# A Nanobody on the Arginine-Rich Face of an Ankyrin Repeat Protein

## The chemical problem

The target is ankyrin repeat domain-containing protein 36B-like isoform X1, from the hydroid *Hydractinia symbiolongicarpus*; the sequence used may be one domain of it. Ankyrin repeats are well known as scaffolds for protein-protein contacts. The structures here are predicted, and the binding outcomes are computed from them, not measured.

Target sequence: MKLLLEVPGISLNRRDEDGKTPLYKAVEIRSNNAVKMLLQKGANLLMKARDRRNAFEYALQELGDNSIQMIKYLYNDCGMKDLRKERGKMTFVHLACLARRNIPVTKTLDMLLARENINATEGMGRTALMLATQTNRPDIVQLLLHHHADVMHLDMRLTTAKGYAEPDSEIYKMLDNAMLKVSRKKARAREMEKEVSEQLKKQQQKYKTSTKTVKTATGVEVKVKDPFGKHQNRILPTTTFFK

The binder is a nanobody, a single antibody domain that reaches its target mainly through three loops, CDR1, CDR2 and CDR3.

Starting binder sequence: QVQLQESGGGLVQAGGSLRLSCAASGSTYSLLIVGWYRQAPGKEREFVAGINYNDDTYYADSVKGRFTISRDNAKNTVYLQMNSLKPEDTAVYYCAVLVRGPLSRLRNPGDADLYWGQGTQVTVSS

Predicted complex (target, then binder):
């Protein structure tokens, strides 16, 4: 009887009427010991319940920072950080931004954003910043802005995250201010790039005019290229050309 | 990609009740902001009720107090409970997902702001 209970896989992944595995239930009750034991025995973390979530996705949205050590364990040590991302699907950053209103996720997001692309898009071209805005989570929006989320990113319908906010809301003002800072920084960078380009053109023009004038036997002045100028005369290798 | 399926329409006597359902296939989070709209014969489509992922709700004045919008995120489904139905509630009812903008956008959406369902007929006899 004892040997039959030690067979790997028996009852480890059996789903209840809600499609929940023992691992999902162990996460649900926040039992760190049960979670570790089930995973050490080979429980499948990728199986989804009827709610279309696996145990890790459940933890991101229903437990959040309240179970941060379990979330770190599942992510870092149990393979969730290494999952192949499916194009057009929500990332873990997206999913954490959709946590229920009373679930803190700022520590969870800090951990995820060390490896996950903050600007990844899901099937409608939406970033996590857009979803946090649409669900009215100022705490998440502030964290994403601290992590330099791209406030100028456009979804598939050419809308920024600000377009997801109620007009004149706290989030609207946060995003509007962040967008203004980006626009001002971009304008300064463009002016600096223009100034550098103009200085390079002026420097090249000086170099082009560094020719010397020599007199011929008849006194006629003829311009010849400076030997260390932009282009040399008799020897015309293609490499004498300034770039 | 979002596919929406309305159900629960039908014929009902005035003063009766119906419950409409809008289920999304695909991603669990396709239903972040959902609106119900209706179109009576010969009339323009009008806003009825809206809900976001956090259960904030928004109602047209004509249905406030009679209709209740709700959601079950685990089933990826939004419901419209319609009580005290009147003959003027007779219409094709559509669910729609707001793909951009805030909950208040549902009252005055742009052409490209919504993904529409197929619609379900509600008929209220006198």
């Amino acid at each position: 009887m004892k040997l039959l209970l030690e067979v790997p896989g028996i009852s480890l992944n059996r789903r209840d009427e809600d499609g929940k595995t023992p691992l999902y239930k162990a996460v649900e009750i926040r039992s760190n010991n049960a979670v570790k034991m089930l995973l050490q025995k080979g429980a499948n973390l990728l199986m989804k319940a009827r709610d279309r979530r696996n145990a890790f996705e459940y933890a991101l949205q229903e437990l959040g920072d309240n179970s941060i050590q379990m979330i770190k364990y599942l992510y870092n040590d149990c393979g969730m950080k290494d999952l192949r991302k499916e194009r057009g699907k929500m990332t873990f950053v997206h999913l954490a931004c959709l946590a229920r209103r009373n679930i803190p996720v700022t520590k969870t997001l800090d951990m995820l954003l060390a490896r996950e692309n903050i600007n990844a898009t899901e099937g409608m071209g939406r970033t996590a910043l857009m979803l946090a805005t649409q669900t009215n989570r100022p705490d998440i929006v502030q964290l994403l802005l601290h992590h330099h989320a791209d406030v100028m990113h456009l979804d598939m319908r050419l809308t920024t995250a600000k377009g997801y906010a109620e007009p004149d809301s706290e989030i609207y003002k946060m995003l509007d201010n962040a967008m203004l800072k980006v626009s001002r920084k971009k304008a300064r960078a463009r002016e600096m790039e223009k100034e550098v380009s103009e200085q390079l053109k002026k420097q090249q023009q000086k170099y082009k005019t560094s020719t010397k004038t020599v007199k011929t036997a008849t006194g006629v002045e003829v311009k010849v290229k400076d030997p260390f100028g932009k282009h040399q005369n008799r020897i015309l290798p293609t490499t004498t050309f300034f770039k | 990609q979002v596919q929406l399926q309305e159900s629960g329409g039908g014929l009902v006597q005035a003063g009766g009740s119906l419950r409409l359902s809008c289920a999304a296939s695909g991603s669990t989070y396709s239903l972040l902001i959902v609106g119900w709209y209706r179109q009576a014969p010969g009339k323009e489509r009008e806003f009825v009720a809206g809900i976001n992922y956090n259960d904030d709700t928004y109602y047209a004045d004509s249905v406030k107090g009679r209709f209740t919008i709700s959601r079950d995120n685990a089933k990826n489904t939004v419901y419209l409970q319609m009580n005290s139905l009147k003959p003027e509630d007779t219409a094709v009812y559509y669910c729609a997902v707001l793909v951009r903008g805030p909950l208040s956008r549902l009252r005055n959406p742009g052409d490209a702001d919504l993904y529409w369902g197929q619609g379900t007929q509600v008929t209220v006899s006198s």

Residues are numbered sequentially along each chain as shown, not by an antibody scheme.

The site on the target mixes two kinds of chemistry. Its loops carry many arginines, among them R52, R100, R101, R126 and R157, with a few acids such as D155 and E166 between them. Beside these lies a greasier patch that includes M90, L95, L98 and M124. A binder therefore has to satisfy positive charge and exposed backbone in one place and bury hydrophobic surface in another.

In the starting model, CDR1 covers the greasy patch with Y29 and L32, while I33 rests against the target's Q134. In CDR2, Y53 meets L98, and N54 and D56 both engage R101. CDR3 runs along M124, R157 and the stretch from G163 to E166. Each round below makes one swap in the best design so far.

## Round 1: N54D

N54D probably makes no difference to binding. N54 sits in CDR2, where its side chain lies against the target's R101 and hydrogen-bonds to the backbone of T135. In the model, D54 stays at R101, forming a salt bridge with it and a hydrogen bond to its backbone, but the link to T135 is gone. The gain in charge pairing may simply offset the lost hydrogen bond. The starting design remains the one to beat.

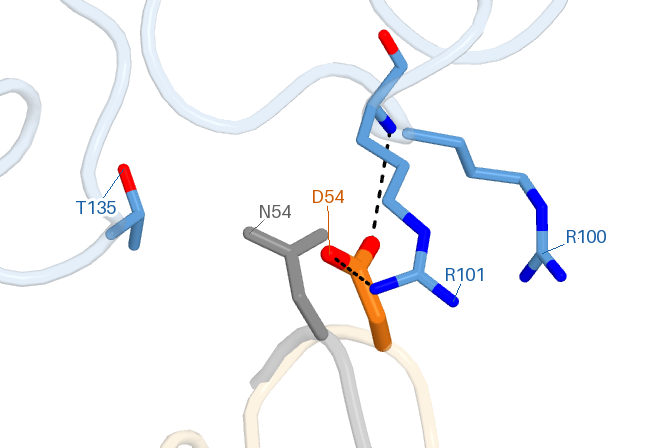
Close-up of N54D, with the old side chain in gray, the new one in orange and target residues R100, R101 and T135 in blue. Throughout, dashed lines are the polar contacts of just the one model drawn; the text goes by what most predictions agree on, which may be fewer bonds.

## Round 2: G26A

If G26A is made, binding to the target is likely to be comparable. G26, in CDR1, hydrogen-bonds through its backbone to the target's R52, and A26 does the same. The neighboring S25 adds a backbone hydrogen bond to R52, while in CDR3 V99 loses its contact with R157 and its backbone hydrogen bond to Y164. Since residue 26 works through its backbone, one extra methyl group plausibly matters little. The swap is not carried forward.

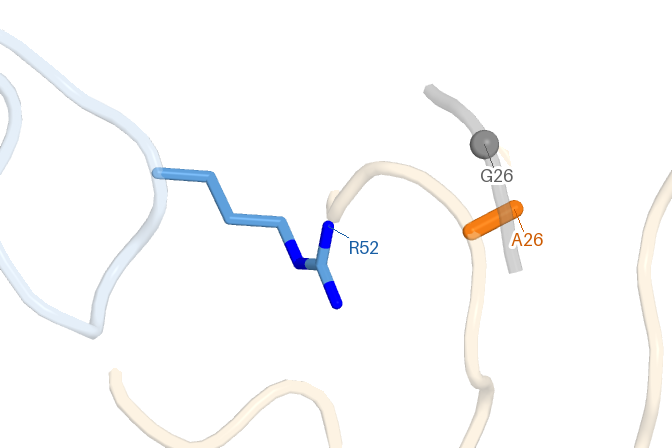
Close-up of G26A beside the target's R52.

## Round 3: L103D

With the best design so far as the baseline, L103D is predicted to lower affinity for the target. L103 is a CDR3 residue that makes only a slight contact with the target's E166. The position of D103 is not predicted with confidence, so its new contacts cannot be read. One plausible reason for the loss is charge: an aspartate placed near a glutamate would be repelled by it. The design keeps L103.

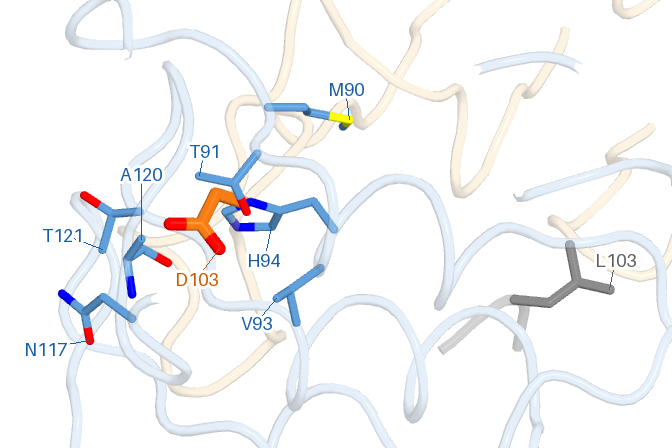
Close-up of L103D, with the variant laid onto the earlier design's pose and target residues M90, T91, V93, H94, N117, A120 and T121 drawn.

## Round 4: P102I

For the P102I variant, binding to the target probably deteriorates. P102 sits next to L103 in CDR3 and lies against Y164, A165 and E166 of the target. Isoleucine is also hydrophobic, so greasiness alone does not separate the two. Proline is the more rigid residue, and losing that stiffness may unsettle the loop, but the placement of I102 is too uncertain for the contacts to confirm it. P102 stays.

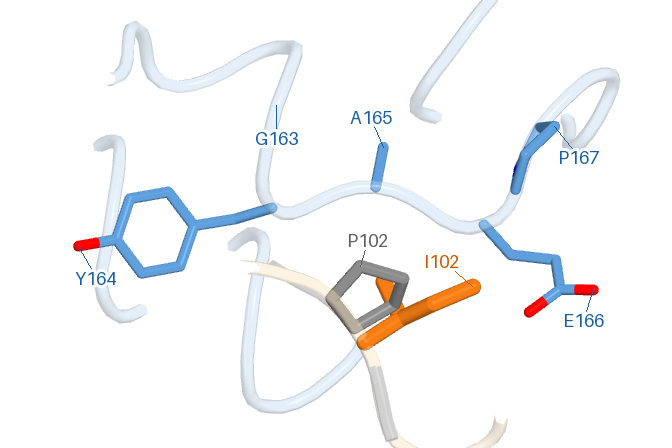
Close-up of P102I with target residues G163, Y164, A165, E166 and P167.

## Round 5: V99L

Following V99L, this binder is predicted to bind the target more strongly. V99, in CDR3, touches the target's M124 and R157 and makes a backbone hydrogen bond to Y164. L99 keeps both side-chain contacts, although the backbone hydrogen bond no longer appears. The larger aliphatic side chain probably offers more hydrophobic surface to M124, enough to outweigh that loss. V99L is carried forward, and the next rounds build on it.

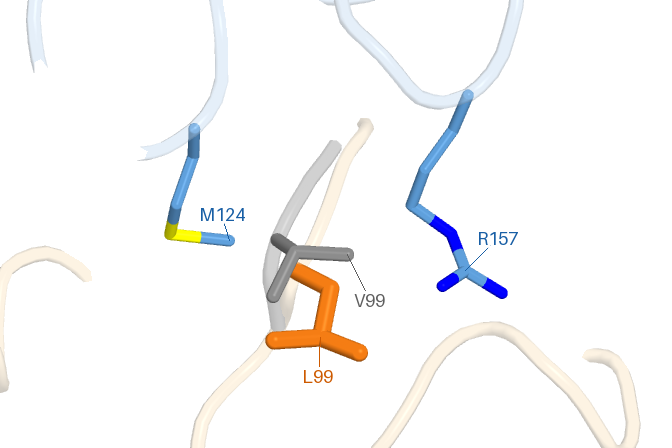
Close-up of V99L with target residues M124 and R157.

## Round 6: Y53L

The Y53L variant is set against the best design so far, and its predicted binding to the target is found to be superior. Y53, in CDR2, rests on the target's L98. L53 keeps that contact and adds one with T135. In CDR3, R100 exchanges a hydrogen bond to the backbone of R157 for a salt bridge with D155, and L99 loses its contact with R157. A purely aliphatic side chain may suit L98 better than a ring with a polar hydroxyl, though the changes around R100 could also contribute. Y53L joins V99L in the best design so far.

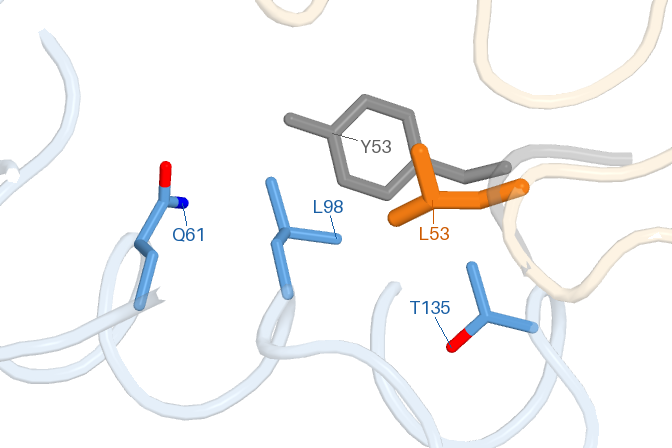
Close-up of Y53L with target residues Q61, L98 and T135.

## Round 7: L32Y

L32Y probably impairs binding, and by a large margin. L32, in CDR1, sits against the target's L98. Y32 leaves that leucine and makes only a glancing contact with R126. The disturbance spreads through the loop: Y29 loses L95 and L98, and G26 loses its backbone hydrogen bond to R52. The likeliest reading is that tyrosine is too bulky for the space leucine fills. The design keeps L32.

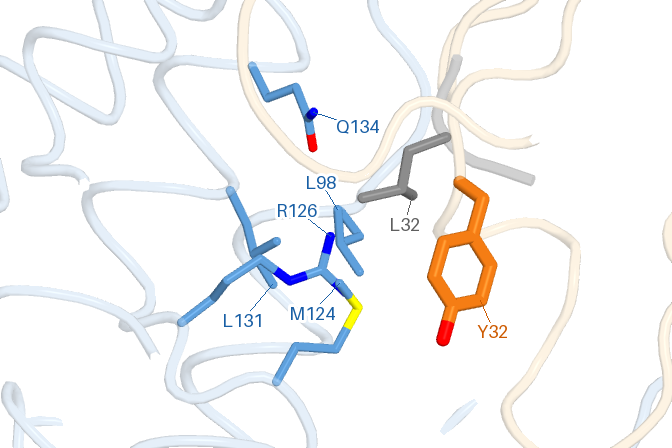
Close-up of L32Y with target residues L98, M124, R126, L131 and Q134.

## Round 8: N54A

If N54A is made, binding to the target is likely to be much poorer. In the best design so far, the N54 side chain hydrogen-bonds to the backbone of both R101 and T135 and lies against R101. Alanine has no polar group with which to replace those bonds, which probably accounts for much of the loss. The model does not place A54 with confidence, so its own contacts add nothing to the explanation. N54 is retained.

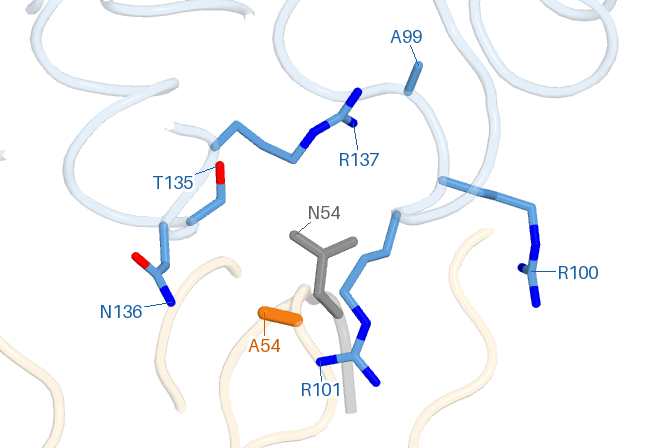
Close-up of N54A with target residues A99, R100, R101, T135, N136 and R137.

## Round 9: A112V

With the best design so far as the baseline, A112V is predicted to keep affinity for the target at baseline. A112 lies late in CDR3 and makes only a slight contact with the target's R157. V112, being larger, rests against that arginine more fully. A small aliphatic group has little to offer a charged side chain, which may be why the added contact brings no visible benefit. The swap is not carried forward.

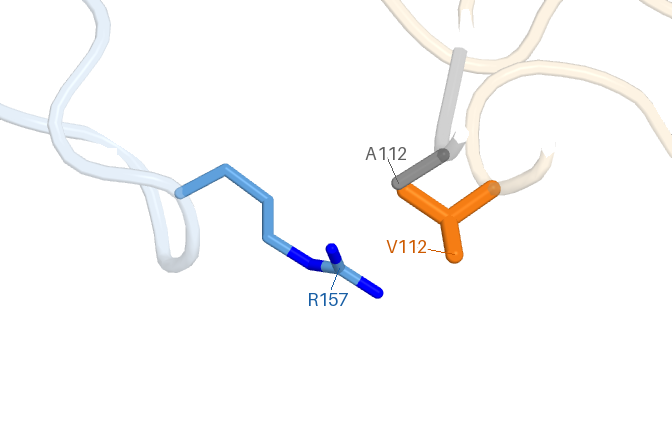
Close-up of A112V beside the target's R157.

## Round 10: I33K

For the I33K variant, binding to the target probably deteriorates sharply. I33, in CDR1, rests against Q134 of the target. Lysine replaces a hydrophobic side chain with a positively charged one, and Q134 is neutral, so it cannot balance that charge. This is a reasonable explanation but not one the contacts can test, because K33 has no reliable position in the model. I33 stays.

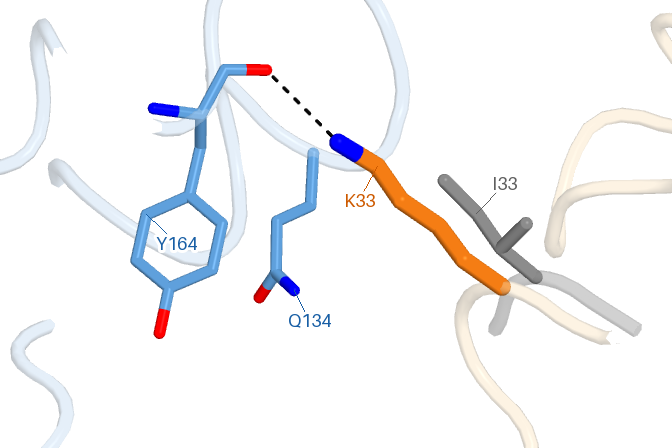
Close-up of I33K with target residues Q134 and Y164.

## Round 11: I33Q

Following I33Q, this binder is predicted to bind the target more weakly. Glutamine is polar but uncharged, and Q33 still rests against the target's Q134. The losses lie elsewhere: L53 leaves T135, R100 gives up its salt bridge with D155 for a hydrogen bond to the backbone of R157, and G101 loses its backbone hydrogen bond to Q134. Keeping the local contact is evidently not enough, and the lost hydrophobic character at position 33 may be part of the reason. The design again keeps I33.

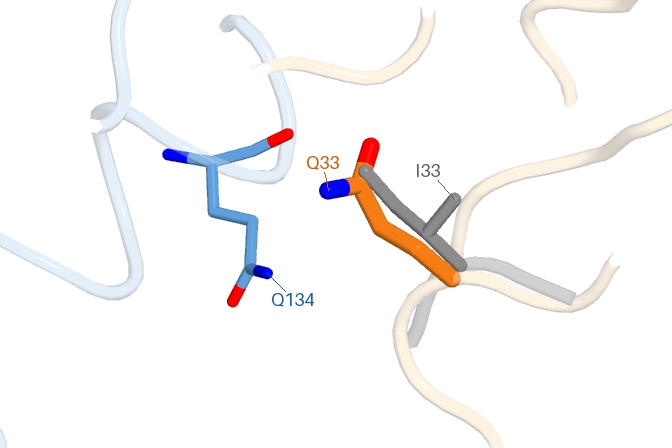
Close-up of I33Q beside the target's Q134.

## Round 12: L31F

The L31F variant is set against the best design so far, and its predicted binding to the target is found to be superior. Residue 31 is in CDR1, next to L32, yet neither L31 nor F31 holds a steady contact with the target. The one recorded change is a loss, that of the salt bridge between R100 and D155. The contacts therefore do not explain the gain. L31F is carried forward with V99L and Y53L.

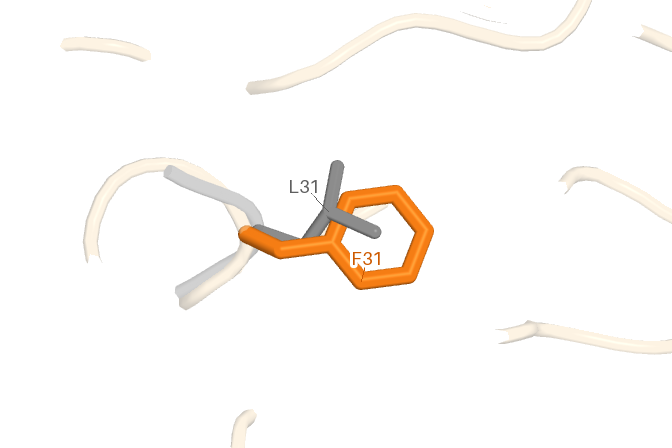
Close-up of L31F, where no target residue is close enough to be drawn.

## Round 13: N54A, with F31 in place

N54A probably impairs binding here too, again by a large margin. N54 still has its hydrogen bonds to the backbone of R101 and T135 before the swap; A54 keeps only a contact with T135. The whole pose shifts. F31 moves onto M90 and L98, L53 reaches Q134, and Y29 loses M90, L95 and L98. The new greasy contacts do not make up for the change, which fits the idea that the polar side chain of N54 helps hold the binder in place. N54 is kept.

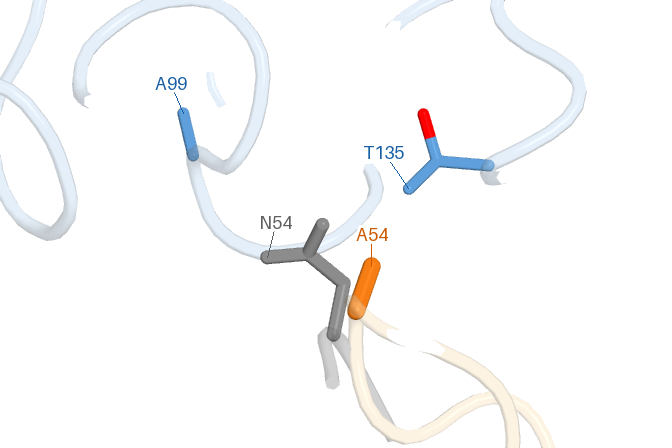
Close-up of N54A, with the old binder laid onto the new pose and target residues A99 and T135 drawn.

## Round 14: L32Y, with F31 in place

If L32Y is made, binding to the target is likely to be poorer. Y32 now leaves L98 for M124, and the pose shifts with it. There are gains: F31 makes a backbone hydrogen bond to R126, the N52 side chain hydrogen-bonds to the backbone of Q134, and L53 touches Q134. Against them, Y29 loses M90, L95 and L98. As before, the size of tyrosine is the likely difficulty, since it seems unable to take leucine's place beside L98. L32 remains.

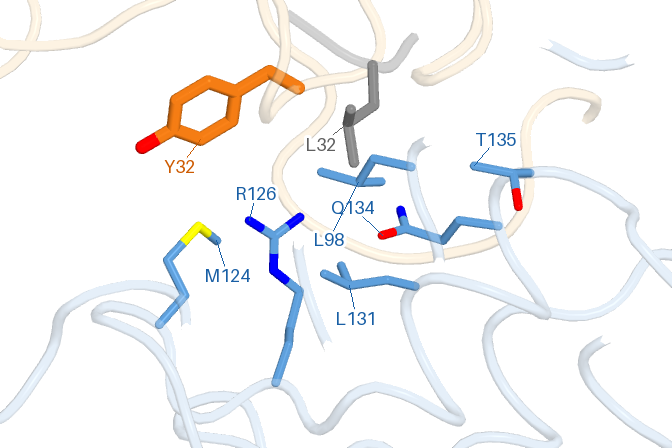
Close-up of L32Y with target residues L98, M124, R126, L131, Q134 and T135.

## Round 15: N54S

With the best design so far as the baseline, N54S is predicted to lower affinity for the target greatly. Serine is polar, but its side chain is shorter than asparagine's. S54 makes only slight contacts with L98, A99 and R100, and the hydrogen bonds to R101 and T135 are gone. Y29 also loses L98, D56 loses its hydrogen bond to N136, and L99 loses M124. Polarity without sufficient reach is probably inadequate here. The design keeps N54.

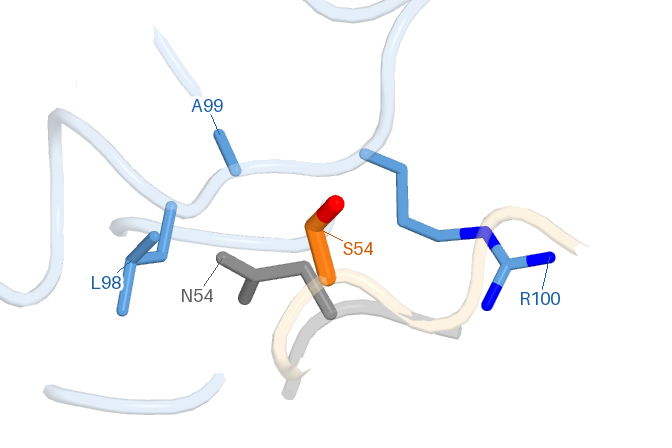
Close-up of N54S, with the old binder laid onto the new pose and target residues L98, A99 and R100 drawn.

## The final design

The overall best design carries V99L/Y53L/L31F, and its predicted binding is far better than that of the starting design.

Final binder sequence: QVQLQESGGGLVQAGGSLRLSCAASGSTYSFLIVGWYRQAPGKEREFVAGINLNDDTYYADSVKGRFTISRDNAKNTVYLQMNSLKPEDTAVYYCAVLLRGPLSRLRNPGDADLYWGQGTQVTVSS

Its interface is modelled with confidence. Y29, L32 and L53 cover the greasy patch around L98, and L99 rests on M124. N54 and D56 hold R101, while P102, L103 and S104 line up along E166. One blemish remains: R100 of the binder lies close to R157 of the target, and the two carry like charges.

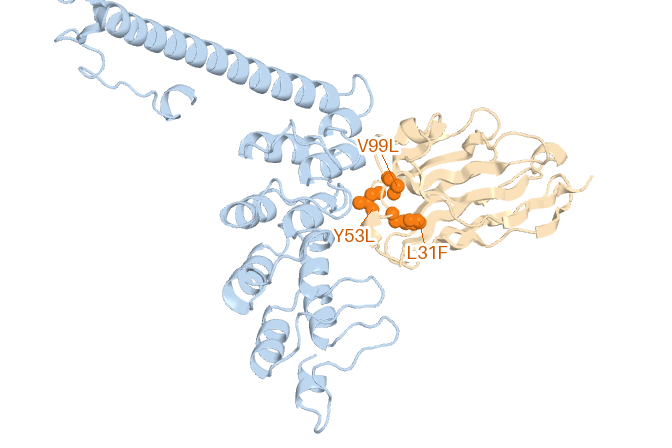
The whole final complex, with the target in pale blue, the binder in pale orange and the side chains that differ from the start as orange spheres.

## What this target wants from a binder

The predictions favor aliphatic side chains against the greasy patch. Leucine is preferred to tyrosine at position 53 and, in both backgrounds tried, at position 32, where both residues face L98. At position 99, leucine is preferred to valine beside M124. Position 33 favors isoleucine; glutamine costs affinity and lysine costs more.

At position 54 the predictions favor a side chain that is polar and long enough to reach R101. Asparagine serves well, and aspartate looks comparable, though it was tried only in the starting design. Alanine and serine are both predicted to be far worse. D56 also pairs with R101, so it seems worth keeping, although no swap tests it.

Along E166, the predictions favor proline at 102 and leucine rather than an acid at 103. Positions 26 and 112 tolerate the small changes tried. Phenylalanine at 31 is favored for reasons the contacts do not reveal.

What to avoid follows from this: tyrosine at 32, added charge at 33 or 103, and any residue at 54 that gives up its hold on R101.